The target is a fimbrial-type adhesion domain-containing protein from Enterobacterales.

Target sequence: MLLTIWALSALIGAPAQAVTLNFSAILNPGTCTFSLDKSTLALDSVHLSQLTPSTLQVAQPFTLAVQDCSGTDASLAPVVNVSGDGIARDSKWLFRSSDSTTSGVGVMLVKTDVPPSYGSTEVKNGDNIPLAAAGVIPPDQNIRFYAGVTCGSLACTSEPATPGNLTARILFNLAYR

Starting binder sequence: SRSMRYRQSRAQNELVERFMRELERVAREHGTEVESIRTMEYSPRALIADVTFKNGERFRFTVRKGRRVRVRRLPRRRR

This is the structural model for those sequences.
Amino acid sequence: MLLTIWALSALIGAPAQAVTLNFSAILNPGTCTFSLDKSTLALDSVHLSQLTPSTLQVAQPFTLAVQDCSGTDASLAPVVNVSGDGIARDSKWLFRSSDSTTSGVGVMLVKTDVPPSYGSTEVKNGDNIPLAAAGVIPPDQNIRFYAGVTCGSLACTSEPATPGNLTARILFNLAYR
Amino acid sequence: SRSMRYRQSRAQNELVERFMRELERVAREHGTEVESIRTMEYSPRALIADVTFKNGERFRFTVRKGRRVRVRRLPRRRR
Repeated sequence: MLLTIWALSALIGAPAQAVTLNFSAILNPGTCTFSLDKSTLALDSVHLSQLTPSTLQVAQPFTLAVQDCSGTDASLAPVVNVSGDGIARDSKWLFRSSDSTTSGVGVMLVKTDVPPSYGSTEVKNGDNIPLAAAGVIPPDQNIRFYAGVTCGSLACTSEPATPGNLTARILFNLAYR
Repeated sequence: SRSMRYRQSRAQNELVERFMRELERVAREHGTEVESIRTMEYSPRALIADVTFKNGERFRFTVRKGRRVRVRRLPRRRR
């Protein structure tokens, strides 16, 4: 009896010796199709003289369409996760890619149906926008955003913007939270 | 907490940057624009997404930490 258990344990141990499977994939409970009415955030040129404290320049609207969702999680709600490189400046998150050649400026993103101002609450890297309750398949829906350019508030004066190209790369993806 | 919203990992942001740069390159090479993206995985170690372009072409982008970005053509969707 103990010898039989030992033999089985040895066979299990020997065939599986050192075989460690480390899975590091996140398996989403569902899927959605995301589309933007603009595939890149191409904003108009901004002159340095327009970058005054506490102003938001050249704000442009765009719409995220969320469609053809399926699957659910009983405990976690489906959300849009907003991701992108950037900087914190005067307590605001400004999206900016590291290959930008300007400094002291970034893209302020706002979820709103109306033109925003610098005082509007910005969307930050890592923010989650609800699509539905836990256990609910998100309905087809549209989410309106504006993106504009700012140098911040006090930092506009203490660390002035420099000329150059500003690029922001922002991904909207499905997550469960 | 609001500080947690700022703290999406640097690793995930780097994957997004690499994905978007490669996406821009592929769009330019094919003379087209992105129509939609369906993200299948997004973690500190990997970003995997299917992209449909306005010209009807579809690609899977696989971005992994420490690896080159892989781009694979997908079959066209049946109509």

Every structure and binding change described here is a computer prediction, not an experimental observation.

## Trial 1

The starting binder, the first parent, has no reliable placement on the target, so its residues have no known partners. What does Q8→L/N13→Y do in its first helix?

The modelled interaction gets weaker. The variant also lacks a dependable position, leaving no contacts to explain why.

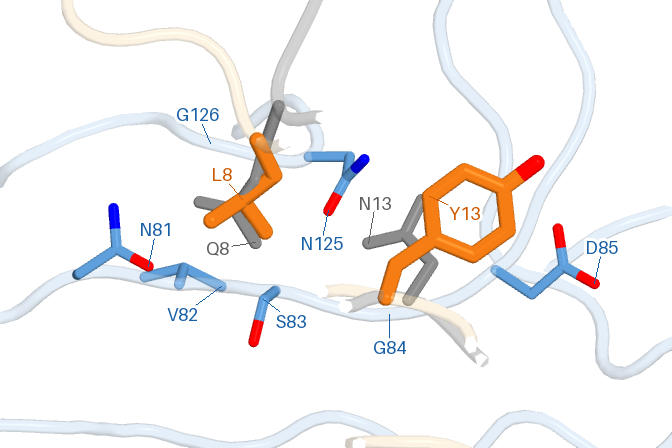
Q8→L/N13→Y near target N81, S83 and N125, with old side chains gray, new ones orange and target residues blue. Dashes in these pictures mark polar contacts in a single prediction; some don't hold up in repeat predictions, and the text doesn't count them.

## Trial 2

Binder Y6, in the helix, and E41, in the first strand, have no established contacts. How does Y6→K/E41→S fare?

Predicted binding is essentially unchanged, and the parent stays. K6 finds no lasting partner, and S41 only grazes target I26, apparently too lightly to matter.

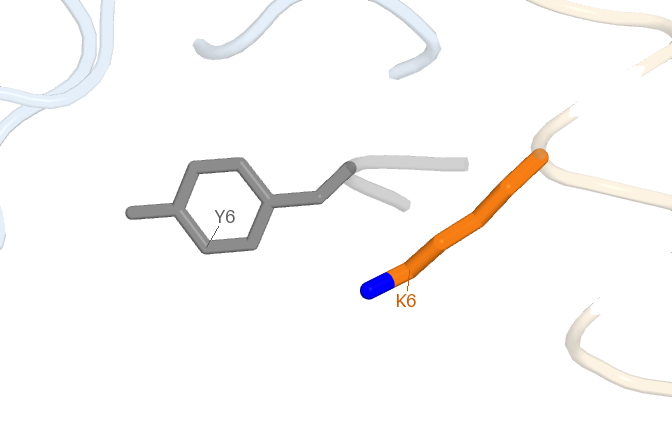
Y6→K, with the old binder overlaid on the new pose and no target residue near enough to draw.

## Trial 3

What follows from R21→K/Y42→Q, at binder helix and first-strand positions with no assigned partners?

The pair is predicted to be harmless, but no advance. The binder's placement remains uncertain, so this says little about either position, and neither replacement is kept.

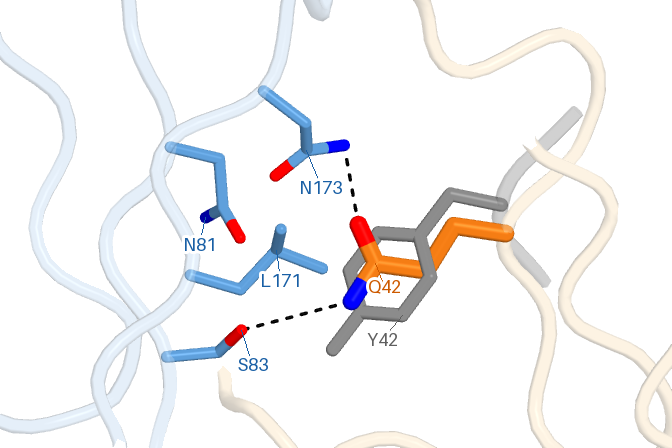
Y42→Q with target N81, S83, L171 and N173.

## Trial 4

Binder R5 and M20 lie in the helix, also without known contacts. What is the effect of R5→N/M20→D?

Predicted binding is reduced. The pair removes a positive charge and turns a hydrophobic side chain acidic, but with no trustworthy structure the cause is unclear.

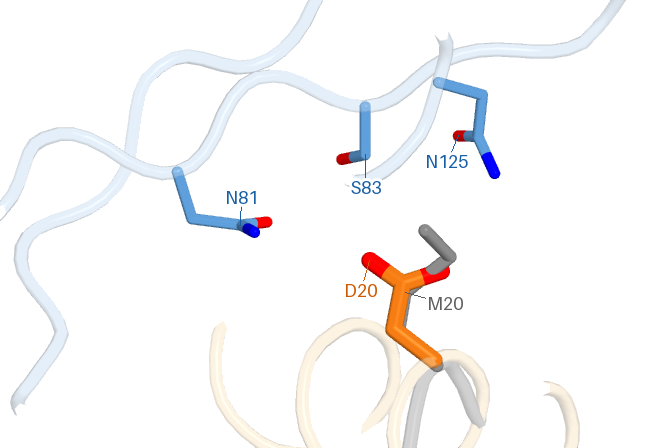
M20→D near target N81, S83 and N125, with the old binder overlaid on the new pose.

## Trial 5

Neither binder E41 nor A49, in the second strand, has a defined partner. What happens with E41→F/A49→N?

The modelled interaction gets much stronger, and this variant becomes the parent. The binder now has a well-defined position: F41 rests against target I26 and L27, while N49 hydrogen-bonds to target N173. An aromatic ring plausibly suits that hydrophobic loop better than a carboxylate, and an amide offers bonding that alanine's methyl cannot. Either replacement, or both, could be responsible.

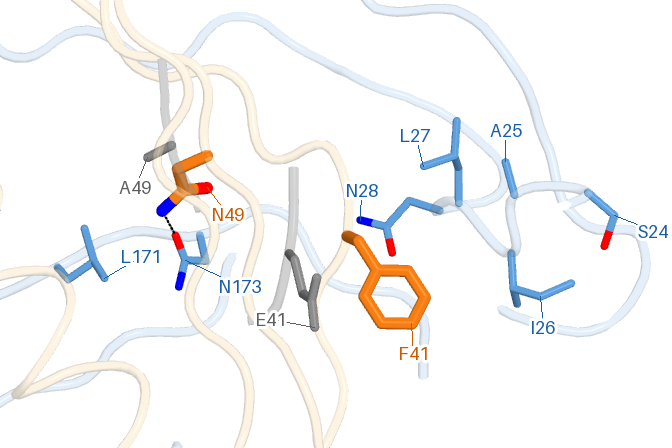
E41→F/A49→N with target I26, L27, N28 and N173.

## Trial 6

In this parent, binder Q8 hydrogen-bonds to target N81 and S83 and lies against G126. Binder E35, in the first strand, skims target F34, S35 and L36. How does Q8→M/E35→W compare?

It is predicted to destabilize the complex greatly, and the defined placement disappears. Methionine gives up the amide's bonds, and tryptophan may crowd the target's strand, but their effects cannot be separated.

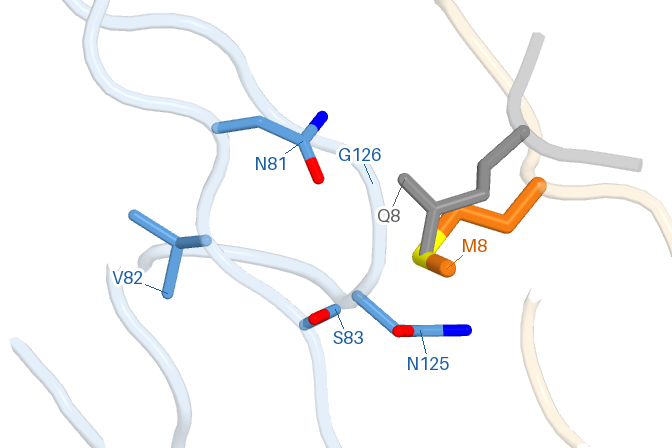
Q8→M with target N81, S83, N125 and G126.

## Trial 7

In the binder's first strand, T39 hydrogen-bonds to target N173 and the backbone of L174, also packing against L174. Its neighbor M40 pairs backbone to backbone with target N28 and leans on T31. What does T39→N/M40→H do?

Predicted binding falls sharply, and no reliable arrangement remains. Asparagine may be unable to place its polar atoms where threonine's hydroxyl sat, while histidine's rigid ring may fit less well than flexible methionine.

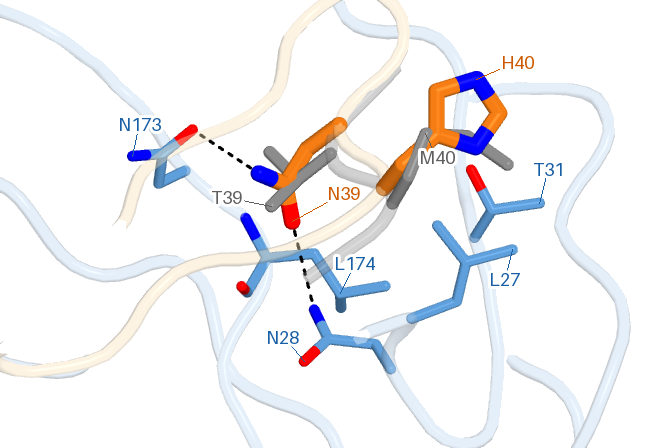
T39→N/M40→H with target N28, T31, N173 and L174.

## Trial 8

Binder N13 hydrogen-bonds from the helix to target N125, while binder M40 meets target N28 and T31. What comes of N13→E/M40→I?

The pair is predicted to be very harmful, leaving the binder without a settled position. Glutamate is longer than asparagine and lacks its side-chain hydrogen-bond donor. Isoleucine stays hydrophobic but branches near the backbone, so shape could matter at position 40.

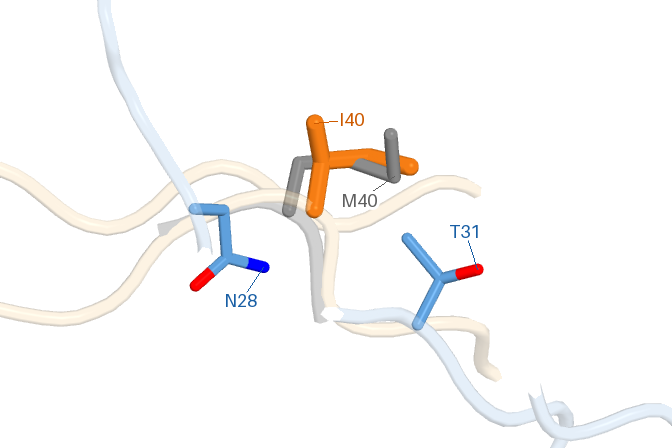
M40→I with target N28 and T31.

## Trial 9

Binder F41 lies on target I26 and L27. Binder Y42 hydrogen-bonds to target N81, bonds through its backbone to N28, and packs against N81, N173 and A175. What is the result of F41→W/Y42→H?

Predicted binding stays about level, so the parent is retained. The binder shifts, with W41 covering target I26, L27 and now N28. H42 keeps the N81 bond and the same packing partners but loses the backbone bond. Both sites seem to accept another aromatic ring, although a gain at one could mask a loss at the other.

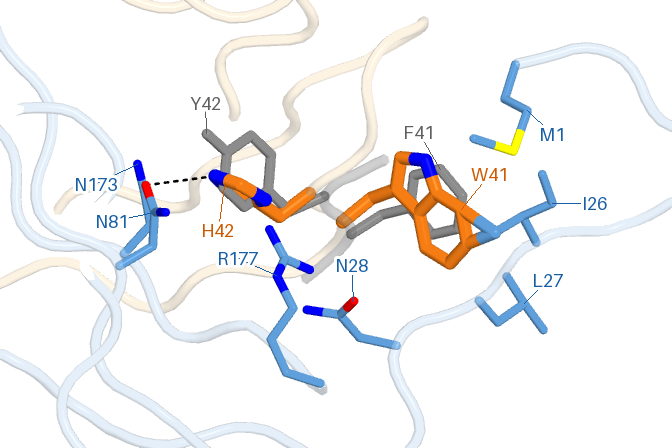
F41→W/Y42→H with target I26, L27, N28, N81 and N173.

## Trial 10

Binder T39 engages target N173 and L174, and binder F41 covers target I26 and L27. How does T39→Q/F41→Q turn out?

The modelled interaction becomes far weaker, with no dependable docking. Glutamine may be too long for position 39 and too polar for the hydrophobic patch facing position 41. Either mismatch might suffice.

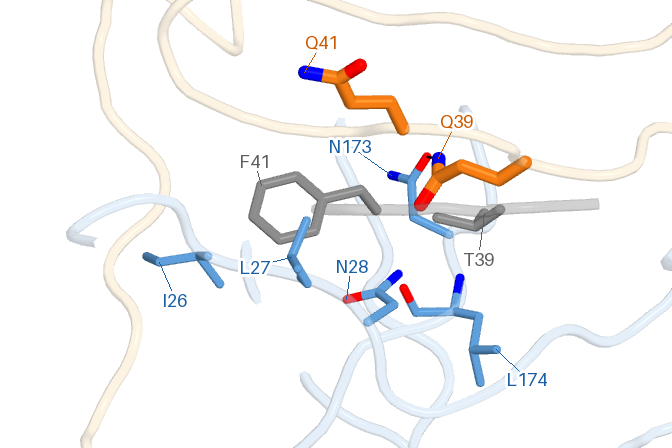
T39→Q/F41→Q with target I26, L27, N173 and L174.

## Trial 11

Binder V16, in the helix, packs against target S83 and L171, while binder Y42 contacts target N28, N81, N173 and A175. What does V16→A/Y42→T bring?

A large drop in predicted binding follows, and the placement becomes uncertain. Both side chains shrink, probably leaving gaps. Threonine has a hydroxyl but lacks the reach and flat surface of tyrosine or histidine.

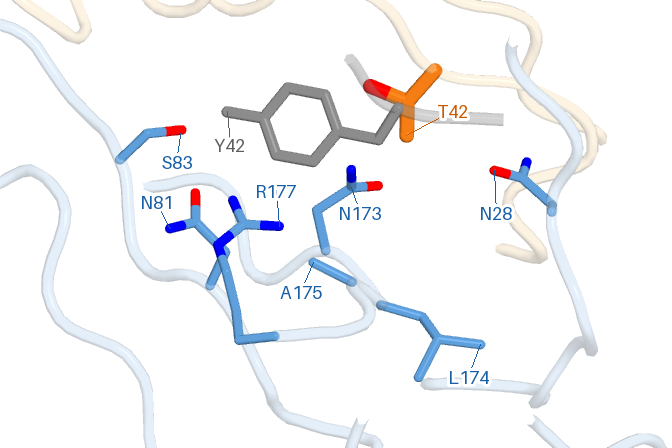
Y42→T with target N28, N81, N173 and A175.

## Trial 12

Binder Q8 bonds to target N81 and S83, and farther along the helix E24 forms a salt bridge with target R169. What is the effect of Q8→E/E24→L?

This is predicted to destabilize the complex severely, and the binder loses its defined position. Leucine cannot form the salt bridge, and glutamate brings a negative charge to a neutral site. Each is a plausible cost.

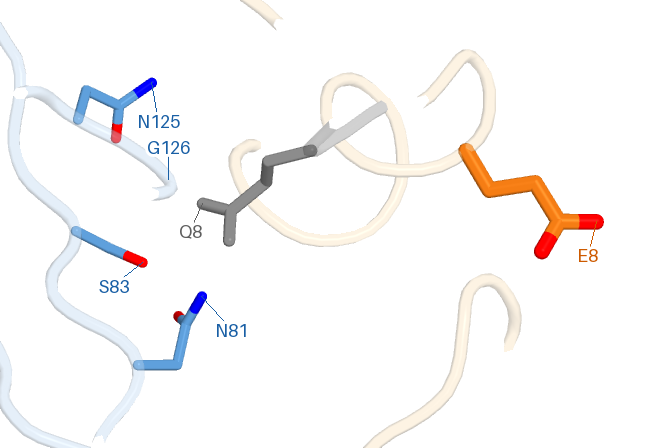
Q8→E near target N81, S83 and N125, with the variant overlaid on the earlier design's pose.

## Trial 13

Binder M20 rests on target R169, I170 and L171. Binder R38, in the first strand, lies along target T31, C32 and T33, hydrogen-bonding to both threonines and the backbone of D68. How does M20→Q/R38→A fare?

Predicted binding is greatly reduced, and no clear docking survives. Alanine has neither arginine's reach nor its donors, and glutamine puts a polar group on a largely hydrophobic patch. Both losses may contribute.

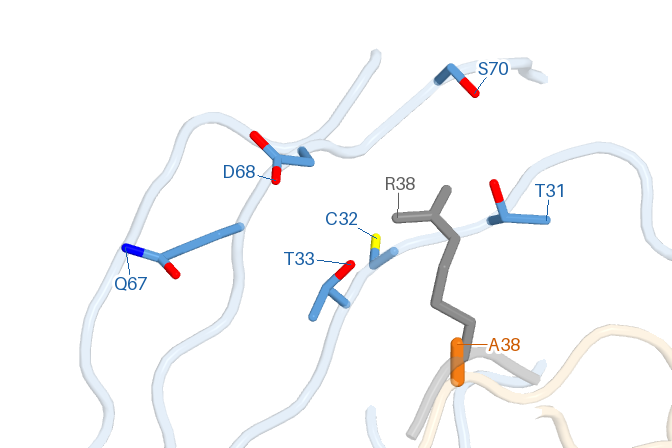
R38→A near target T31, C32, T33 and D68, with the variant overlaid on the earlier design's pose.

## Trial 14

With binder Q8 touching target N81, S83 and G126, and binder M40 touching target N28 and T31, what does Q8→S/M40→R do?

The modelled interaction weakens markedly, and its geometry becomes unreliable. Serine is much shorter than glutamine, and arginine adds charge beside the backbone pairing. Histidine, isoleucine and arginine at position 40 all accompany large losses, suggesting a preference for methionine, though none is tested alone.

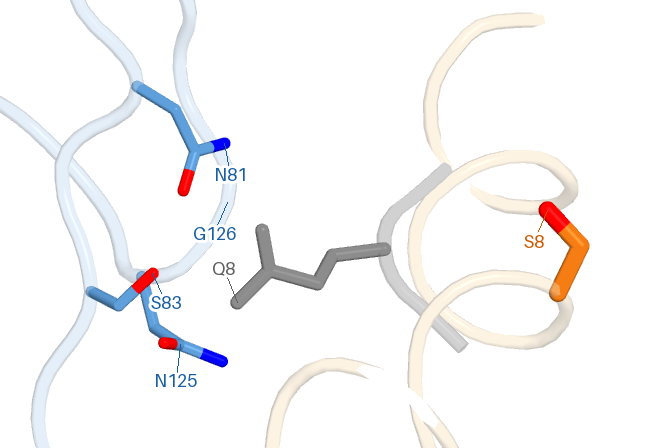
Q8→S near target N81, S83 and G126, with the variant overlaid on the earlier design's pose.

## Trial 15

Binder V16 and M20, a helical turn apart, share target L171, with V16 also touching S83 and M20 touching R169 and I170. What happens with V16→L/M20→W?

The combination is predicted to be highly harmful, and the binder no longer settles in place. Both residues remain hydrophobic but grow, perhaps pushing the helix away. Alongside the V16→A and M20→Q variants, this suggests that size matters here as well as hydrophobicity.

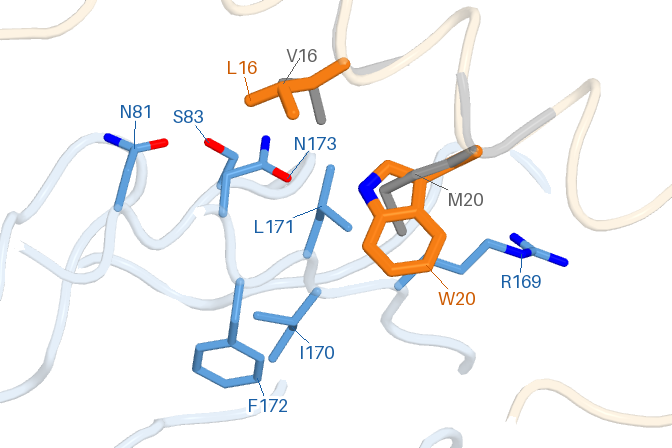
V16→L/M20→W near target S83, R169, I170 and L171, with the variant overlaid on the earlier design's pose.

## Trial 16

Binder Q8 bonds to target N81 and S83, and binder T39 bonds to target N173 and the L174 backbone. What comes of Q8→H/T39→S?

Predicted binding is improved, and this variant becomes the parent. S39 preserves threonine's bonds and L174 packing, adds packing against target F34 and N173, and pairs its backbone with target C32. H8 has no persistent target contact, so glutamine's bonds are evidently dispensable in this setting.

Elsewhere, binder I48 gains contact with target I26, and binder R38 stops packing against target T33. Binder M40 exchanges its backbone pairing with target N28 for another backbone-mediated bond to that residue. Keeping the hydroxyl while shedding a methyl may let the strand sit closer, although the gain cannot be assigned to S39 alone.

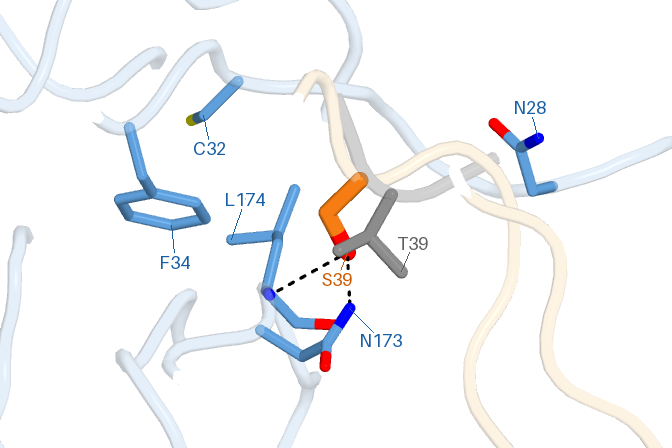
T39→S with target C32, F34, N173 and L174.

## Trial 17

In the binder's helix, S9 has no regular partner and F19 packs against target L171. What does S9→K/F19→I do?

Predicted binding is reduced, so the parent stands. The binder shifts, with K9 just brushing target N125 and I19 keeping only faint contact with L171. Binder E17 gains packing against target D85, a hydrogen bond to S97 and a salt bridge with R169. These apparently fail to compensate, perhaps because isoleucine covers less of L171 than the ring does.

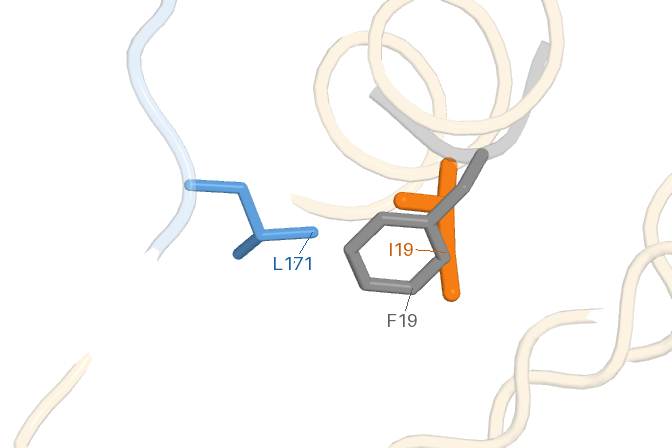
F19→I with target L171.

## What the target wants

The best design comes from trial 16. It carries Q8→H/T39→S/E41→F/A49→N and has a well-defined modelled interface, with predicted binding far stronger than at the start.

Final binder sequence: SRSMRYRHSRAQNELVERFMRELERVAREHGTEVESIRSMFYSPRALINDVTFKNGERFRFTVRKGRRVRVRRLPRRRR

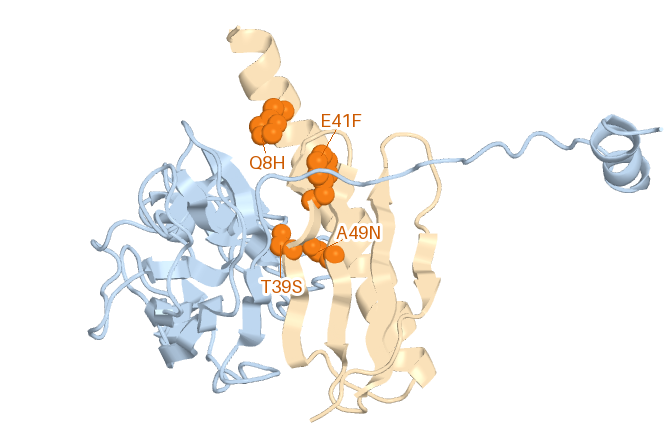
The whole final complex, with the target pale blue, the binder pale orange and side chains that differ from the start as orange spheres.

The predictions favor a binder strand running along the target, with I37 and S39 pairing their backbones to target F34 and C32. On that strand they favor a long hydrogen-bond donor at 38 for target T31, T33 and D68, a small hydroxyl at 39 for target N173 and L174, and methionine at 40 against target T31. Position 41 suits an aromatic ring over target I26, while 42 suits a ring that can hydrogen-bond to target N81. From the second strand, I48 adds packing on target I26 and N49 bonds to target N173.

On the helix, the predictions favor closely fitted hydrophobic residues, V16, F19 and M20, around target L171. They are flanked by an amide at 13 for target N125 and an acid at 24 for target R169.

The modelled results argue against longer amides at binder position 39, polar replacements for F41 or M20, shortening R38, trading the ring at 42 for a small side chain, and resizing the helix's hydrophobic cluster. Since every trial changes a pair of residues, these preferences for individual positions remain inferences.